Designing a minibinder against a YjbQ family protein from Clostridiaceae

The target is a YjbQ family protein from Clostridiaceae, and the sequence used here may be one domain of it.

Target sequence: MKVFKKQIPVKTKNRQQFYEITDEVRKAAEESGIKEGILTVFSPHTTAGLCINENADKDVLTDLIYGLDKAFPDDAKFKHMEGNSHAHLKSINLGSSLSLIVSDGIIEMGIWQGIFFCEFDGPRDRTVKVHIMGE

Starting 90-residue minibinder: GFKNVKDLIEKSKSPVEFLYNFLMYGPYAGDAYKGLLKLLKNYNKKEIEEIYNEALKEYGDKLSEKDKFYLGALKEKIIKEIEKREKEKQ

Structure prediction before any mutation:
């Protein structure tokens, strides 16, 4: 049983941003030398999330941000002192971790899938953690 | 159809037919990226451009504008991965 760990720094530039980390996560899998296992991507931030979605048509990401803003608008009745409860709501709805399959030393993914760190309260210096366990 | 990308590789008679079959049936398989990397082992950037152009010529009449967009996106993903591998050898 092998264990591999890596941190990926992410510097977001906008208030909301889907930042693709696919290549960084794939590189971590390659560096690990693990052939068969499970890869976890973890965001330790309460105002950001993780998702797997399309990375071919950039309009998809634009539409996703628009849709999330419609579903989780800011509201004057929110009581959080920082005024960013919309970002907390988006964070819990996307979730803080992804589980990916490593097979034959490669992450199993559809060709249109990308791994995104999803900023909802930027710009910020963020961290994503990768943890790989297997043989 | 096709059960997985390995099945696509075995049933395709040429790299041109493989690219078409992959576009139409393969992108959403969990092993799709792995299959793409196997294609990369056999071809350089120039060859991938030639295969793409031939696929457009041979199958273009069967492809919607949406399909042509994603065929182009597929080619660019392959090219980007080849370039990444060449950079890492430096």
């Amino acid at each position: 049983m092998k264990v591999f760990k890596k941190q990926i720094p992410v510097k977001t530039k906008n208030r909301q941003q889907f930042y693709e980390i696919t290549d960084e996560v794939r590189k971590a899998a390659e560096e690990s030398g693990i052939k068969e296992g499970i890869l976890t991507v973890f965001s330790p931030h309460t105002t950001a999330g993780l998702c797997i979605n399309e990375n071919a048509d950039k309009d998809v990401l634009t539409d996703l941000i628009y849709g999330l803003d419609k579903a989780f608008p800011d509201d004057a009745k929110f009581k959080h002192m920082e005024g960013n409860s919309h970002a907390h709501l988006k964070s819990i709805n996307l979730g803080s971790s992804l589980s990916l399959i490593v097979s034959d030393g490669i992450i199993e993914m559809g060709i249109w899938q990308g791994i995104f760190f999803c900023e909802f309260d930027g710009p910020r210096d963020r961290t994503v953690k990768v943890h790989i366990m297997g043989e | 159809g096709f059960k997985n990308v390995k099945d696509l590789i075995e049933k395709s008679k040429s790299p041109v037919e493989f690219l078409y079959n992959f576009l139409m049936y393969g992108p959403y398989a969990g092993d799709a990226y792995k299959g793409l990397l196997k294609l990369l082992k056999n071809y350089n950037k120039k060859e991938i451009e030639e295969i793409y152009n031939e696929a457009l010529k041979e199958y273009g009449d069967k492809l919607s504008e949406k399909d042509k967009f994603y065929l182009g996106a597929l080619k660019e993903k392959i090219i980007k991965e080849i370039e990444k591998r060449e950079k890492e050898k430096q």

Every structure and every verdict on binding below comes from computation; nothing was measured in a laboratory.

The first candidate carries two mutations, tyrosine 33 to glutamine and tyrosine 70 to tryptophan, and its predicted binding is reduced. In the starting design, Tyr33 on helix 3 packs against the target's Arg26 and Ile106. Tyr70 on helix 5 hydrogen-bonds to the target's Glu54 and packs on Glu54, Ala56 and Trp112. The model settles on no reliable placement for the variant, so its new contacts can't be read. Glutamine lacks tyrosine's aromatic ring, which may matter, but the two changes can't be separated. The starting design remains the reference.

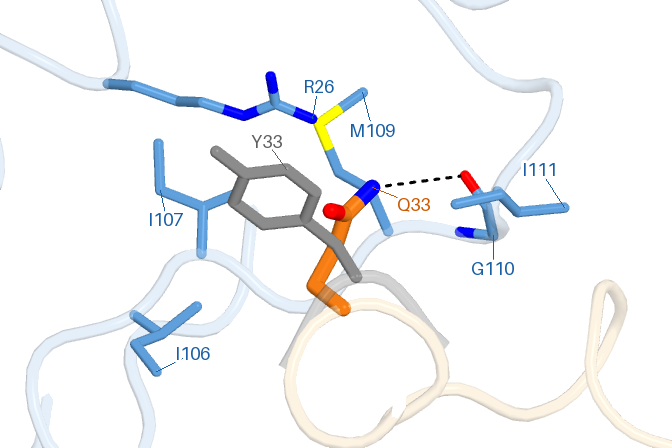
Tyrosine 33 to glutamine, with the old side chain in gray, the new one in orange, and target residues including Arg26 and Ile106 in blue. Dashes in these pictures mark polar contacts in a single prediction; the discussion ignores those that don't recur across predictions.

Next come glycine 30 to histidine, leucine 36 to tryptophan and tyrosine 70 to tryptophan, made together on the same starting design. Computed binding goes down. Before the change, loop residue Gly30 makes a backbone-to-backbone hydrogen bond with the target's Met109, Leu36 on helix 3 packs on the target's Ile111, and Tyr70 makes the contacts already described. Again the predicted pose is too uncertain to show what replaces them. All three new side chains are larger than the old ones, so crowding is a plausible cause, though none can be singled out.

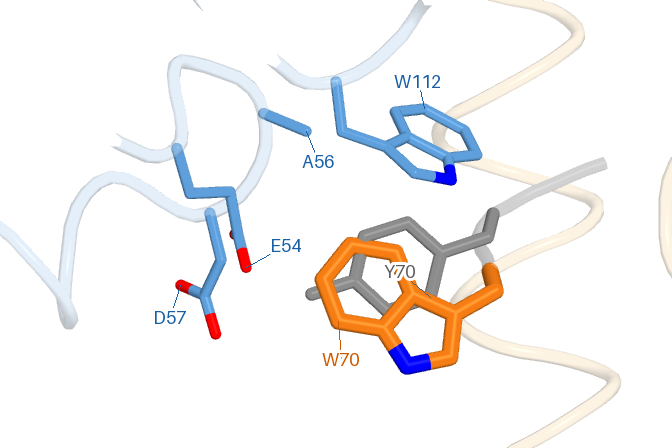
Tyrosine 70 to tryptophan, near the target's Glu54, Ala56, Asp57 and Trp112.

Another candidate combines alanine 29 to serine, aspartate 31 to glutamate and alanine 73 to phenylalanine. The modelled interface deteriorates sharply, and the starting design stands. Ala29 lies in a loop at the edge of contact with the target's Met109 and Gly110, while nearby Asp31 has no steady partner. Ala73, on helix 5, packs on the target's Trp112. No trustworthy pose emerges for the variant. The biggest change in size is at position 73, where phenylalanine may need more room than alanine leaves, but the trial doesn't isolate it.

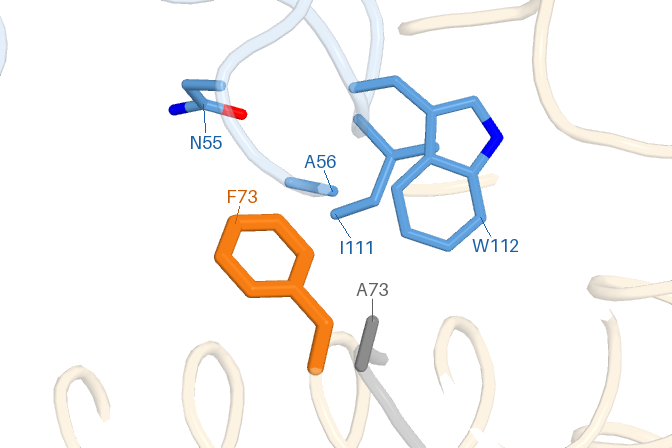
Alanine 73 to phenylalanine, near the target's Asn55, Ala56, Ile111 and Trp112.

Leucine 36 to isoleucine is then paired with tyrosine 70 to lysine. Predicted binding is reduced. Leu36 had been resting on the target's Ile111, and Tyr70 had been bonded to Glu54 and packed beside Trp112. The variant's own contacts remain unclear. Lysine is positively charged, which could in principle suit Glu54, but it has no aromatic ring to offer Trp112, and that may be the greater loss. With two mutations present, this stays a guess for now.

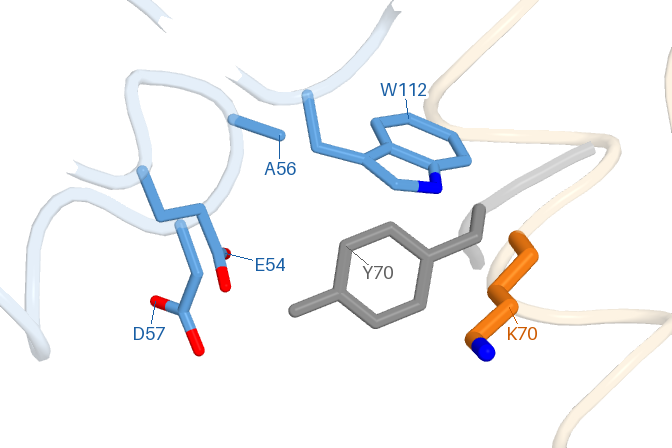
Tyrosine 70 to lysine, near the target's Glu54, Ala56, Asp57 and Trp112.

Leucine 36 to isoleucine is now tried alone, still on the starting design. The modelled interface improves, and this candidate becomes the best design so far. Ile36 keeps its predecessor's packing on the target's Ile111, one greasy side chain against another. Elsewhere, the binder's Leu23 now packs on Trp112 and its Leu74 reaches Ile111, which may account for the gain. The result also sheds light on the previous candidate: since isoleucine 36 helps by itself, lysine 70 is the likely source of that loss.

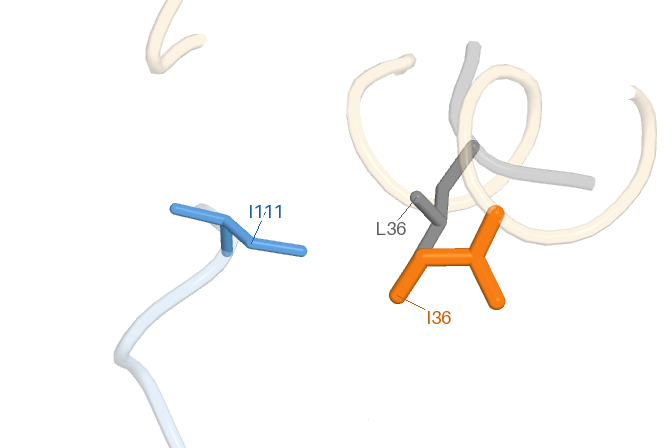
Leucine 36 to isoleucine, beside the target's Ile111.

On this new best, three mutations are made at once: leucine 23 to serine, phenylalanine 69 to asparagine and alanine 73 to phenylalanine. Computed binding drops by a large margin. Leu23, on helix 2, had been packing on the target's Trp112, as had Ala73; Phe69, on helix 5, had been packing on Asp57. The new arrangement can't be modelled with confidence. Two hydrophobic side chains become polar and a small one becomes bulky, so lost greasy contact and crowding are both possible explanations.

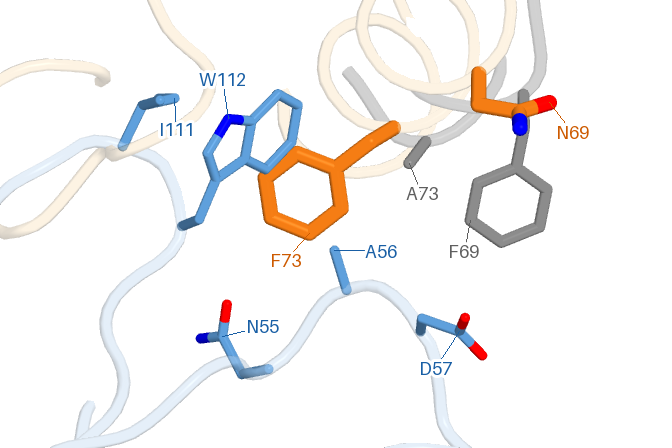
Alanine 73 to phenylalanine and phenylalanine 69 to asparagine, laid onto the earlier design's pose, near target residues including Asp57 and Trp112.

The next candidate has proline 27 to alanine, leucine 40 to alanine and leucine 71 to phenylalanine. Predicted binding is improved, and all three mutations are carried forward. Pro27, in the loop after helix 2, had no steady contact in the preceding best design. Ala27 forms a backbone-to-backbone hydrogen bond with the target's Ile111 and packs on Ile111 and Trp112. Tyr28 also packs on Trp112 again. In exchange, Ile36 loses its hold on Ile111, and Glu81 no longer sits close to the like-charged Asp23. Positions 40 and 71 touch nothing on the target before or after, so any effect they have would be indirect. The new loop contacts may explain the gain, but credit can't be divided among the three.

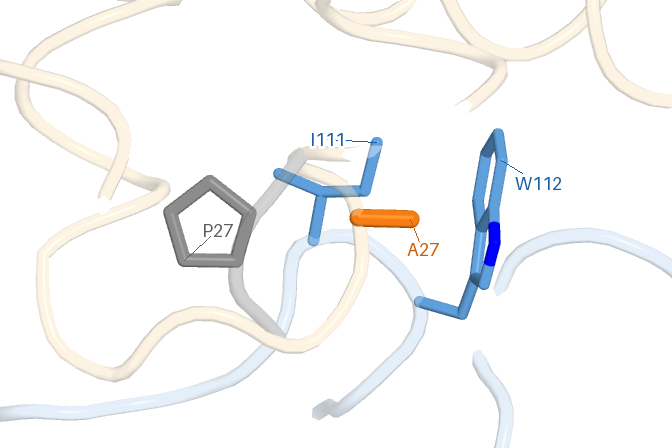
Proline 27 to alanine, with the old binder laid onto the new pose, near the target's Ile111 and Trp112.

Alanine 27 to leucine follows as a single mutation, and the modelled interface deteriorates badly. Leu27 still packs on the target's Trp112, but the backbone hydrogen bond to Ile111 and the packing there are gone. Leu23 and Tyr28 lose their contacts with Trp112 too. Leucine is hydrophobic like alanine but larger, so the likeliest problem is its bulk in a tight spot. Alanine stays.

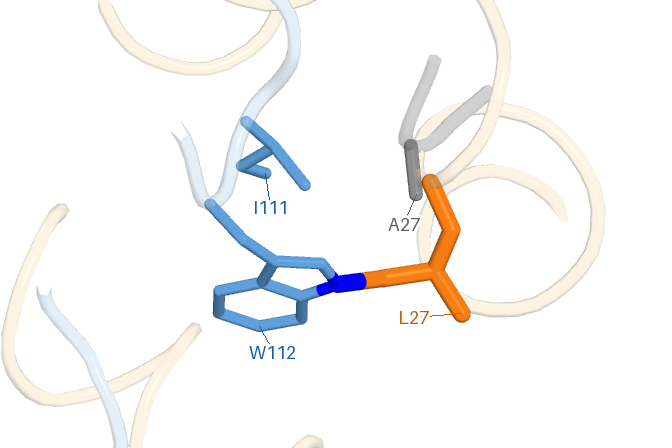
Alanine 27 to leucine, near the target's Ile111 and Trp112.

Two helix 5 mutations come next, alanine 73 to threonine and lysine 84 to histidine. Computed binding falls steeply. Thr73 actually packs more firmly on the target's Ala56 and Trp112 than Ala73, which only grazed them. Lys84 had been at the margin of contact with Asp23, and His84 has no steady contact. Histidine is a weaker positive charge than lysine, which may suit an acidic neighbor less well, but that hardly accounts for so large a loss. The contacts leave it mostly unexplained.

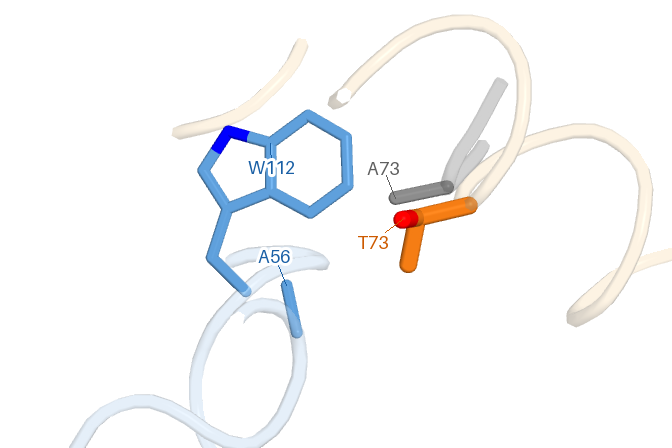
Alanine 73 to threonine, near the target's Ala56 and Trp112.

Alanine 29 to serine and isoleucine 36 to leucine are then made together. Predicted binding is improved, and both are kept. Ser29 stays at the fringe of Met109 and Gly110, much as Ala29 did. Position 36 returns to its original leucine, which packs on the target's Ile111 where Ile36 had lost contact in this background. Lys84 also gains a salt bridge with Asp23, while Ala27 gives up its packing on Ile111 but keeps its backbone hydrogen bond. Recovered hydrophobic contact and paired charges may both contribute; the serine's share is unknown.

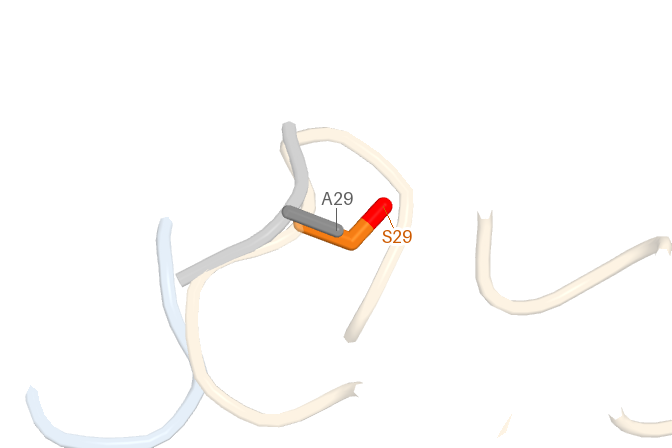
Alanine 29 to serine, with no target residue close enough to be drawn.

Leucine 36 to arginine, tyrosine 70 to histidine and leucine 74 to glutamate form the next candidate. Its computed binding is sharply lower. In the best design so far, Leu36 packs on the target's Ile111, Leu74 on Trp112, and Tyr70 holds Glu54 while packing on Ala56 and Trp112. The model gives no dependable pose for the replacements. Two of them put charge where hydrophobic side chains had met hydrophobic partners, a poor exchange in general, though the three effects can't be told apart.

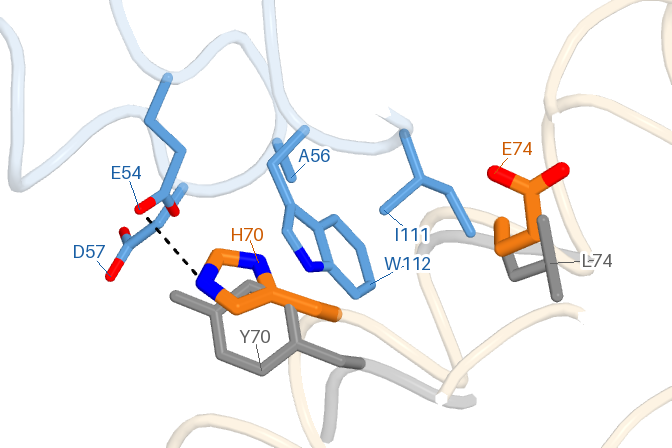
Tyrosine 70 to histidine and leucine 74 to glutamate, near target residues including Glu54, Ile111 and Trp112.

Tyrosine 28 to phenylalanine is tested with tyrosine 33 to leucine, and predicted binding is reduced. On paper the contacts look healthy. Phe28 still packs on the target's Trp112, and Leu33 still packs on Arg26 and Ile106 while adding a backbone-to-backbone hydrogen bond with Met109. Glu81 gains a salt bridge with Arg26, but Lys84 now sits near that same positive charge, and Lys34 loses its packing on Asp104. Unfavorable charge placement may play a part, but the contacts don't settle the matter.

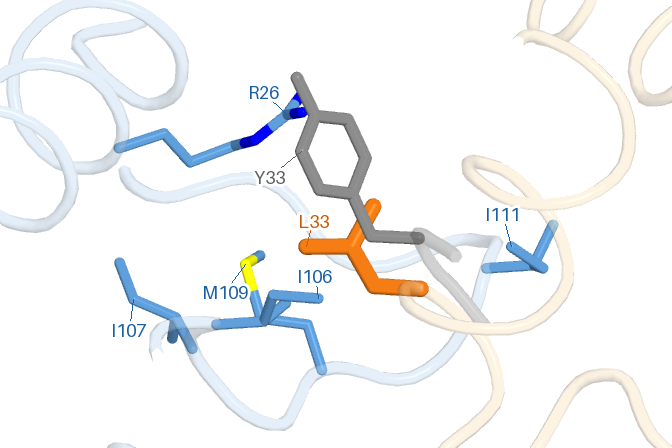
Tyrosine 33 to leucine, near target residues including Arg26, Ile106 and Met109.

Tyrosine 33 to glutamate, on its own, also brings computed binding down. Glu33 keeps the packing on the target's Arg26 and Ile106 and adds a salt bridge with Arg26, as its negative charge would suggest. Yet Lys84 loses its salt bridge with Asp23. One ion pair replaces another while the aromatic ring disappears, which may be why the new attraction doesn't pay off.

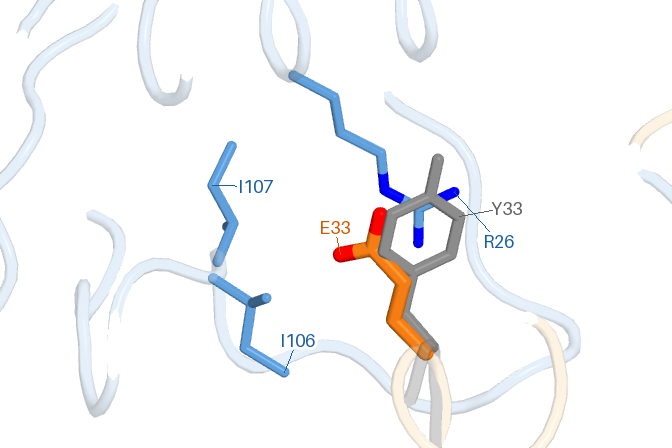
Tyrosine 33 to glutamate, near the target's Arg26, Ile106 and Ile107.

Alanine 27 to proline restores the original residue at that position, and the modelled interface deteriorates. The contacts give no reason: Pro27 keeps the backbone hydrogen bond to the target's Ile111 and the packing on Trp112, and even adds packing on Ile111. What the trial does show is that alanine is favored here in the current background.

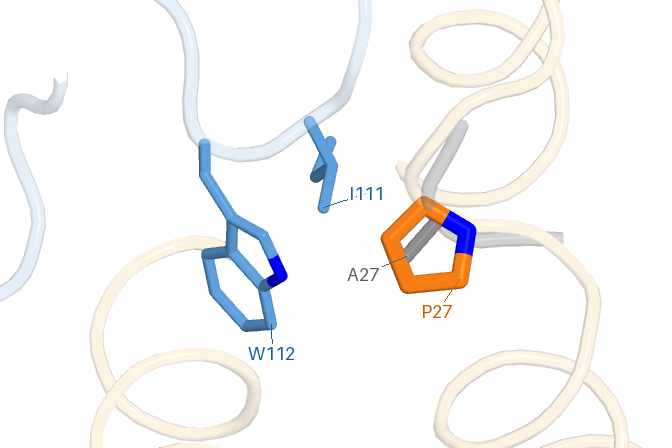
Alanine 27 to proline, near the target's Ile111 and Trp112.

With lysine 77 to asparagine, computed binding goes down heavily. From helix 5, the Lys77 side chain hydrogen-bonds to the target's Asn55 and to the backbone of Ile111, and it packs on Ile111 and Trp112. Asn77 makes only marginal contact with those last two, and both hydrogen bonds vanish. Asparagine is polar but much shorter, so it probably can't reach what lysine reaches.

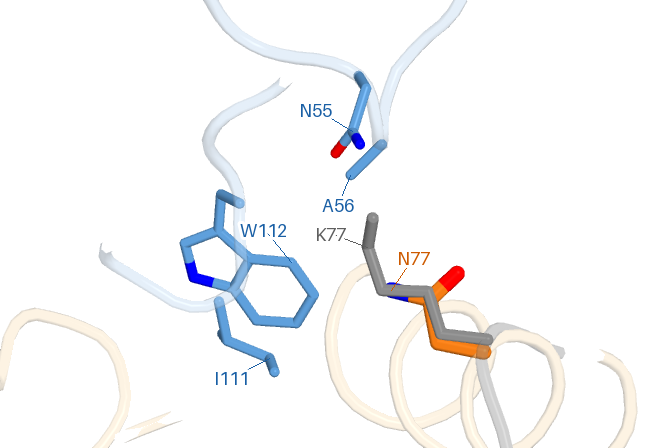
Lysine 77 to asparagine, near the target's Asn55, Ala56, Ile111 and Trp112.

Leucine 36 to phenylalanine leaves predicted binding greatly reduced. Phe36 still packs on the target's Ile111, and Ala73 gains contact with Trp112. However, Leu23 loses its packing on Trp112, and Lys77 loses its hydrogen bond to the backbone of Ile111. The larger ring probably disturbs its surroundings even though its own contact survives.

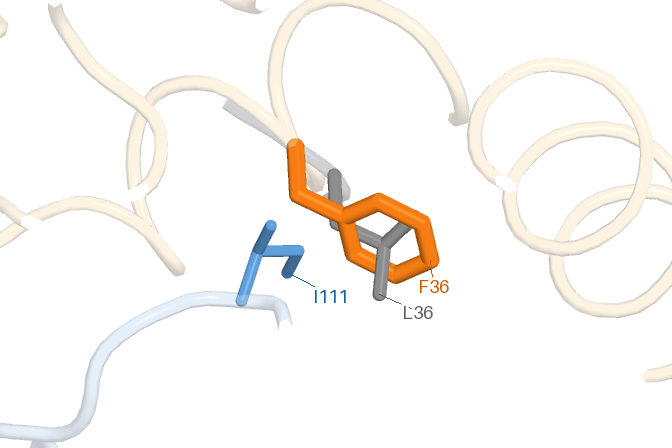
Leucine 36 to phenylalanine, beside the target's Ile111.

The overall best is therefore the candidate that introduced serine 29 and restored leucine 36. It differs from the start by proline 27 to alanine, alanine 29 to serine, leucine 40 to alanine and leucine 71 to phenylalanine, and its predicted binding is far better than the starting design's.

Final binder: GFKNVKDLIEKSKSPVEFLYNFLMYGAYSGDAYKGLLKLAKNYNKKEIEEIYNEALKEYGDKLSEKDKFYFGALKEKIIKEIEKREKEKQ

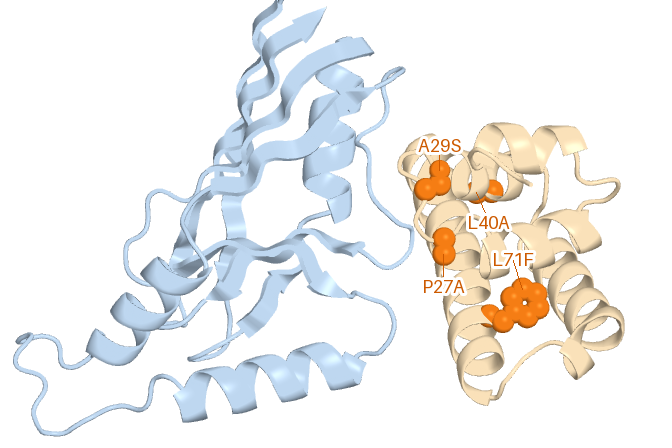
The whole final complex, with the target in pale blue, the binder in pale orange, and the side chains that differ from the start as orange spheres.

What does this target want from a binder? The predictions favor a hydrophobic surface over the target's Ile111 and Trp112, supplied here by Phe22, Leu23, Ala27, Tyr28, Ala32, Leu36, Tyr70 and Leu74. Position 36 calls for a medium-sized aliphatic side chain: leucine and isoleucine each do well in some backgrounds, phenylalanine alone is costly, and tryptophan and arginine appear only in losing combinations. Position 27 wants alanine, with proline weaker and leucine much weaker. Alanine also looks safest at 73, since phenylalanine and threonine both lose there, though always in company.

Around that core, specific polar contacts matter. Lysine 77 should stay, for its reach to Asn55 and the backbone of Ile111. Tyrosine is favored at 70, beside Glu54 and Trp112; lysine looks harmful there, while the evidence against tryptophan and histidine is mixed with other changes. Tyrosine is also favored at 33, against Arg26 and Ile106: glutamate loses alone, and glutamine and leucine lose in combinations. Positive charges suit the acidic residues, as with Lys84 near Asp23 and Lys34 near Asp104, whereas Glu81 sits close to Asp23 with the same charge and was never varied.

The things to avoid are extra bulk in tight places, polar or charged replacements in the hydrophobic core, and the assumption that one new contact guarantees a better interface. Glutamate 33 gained a salt bridge and threonine 73 gained packing, yet both candidates were predicted to bind less well.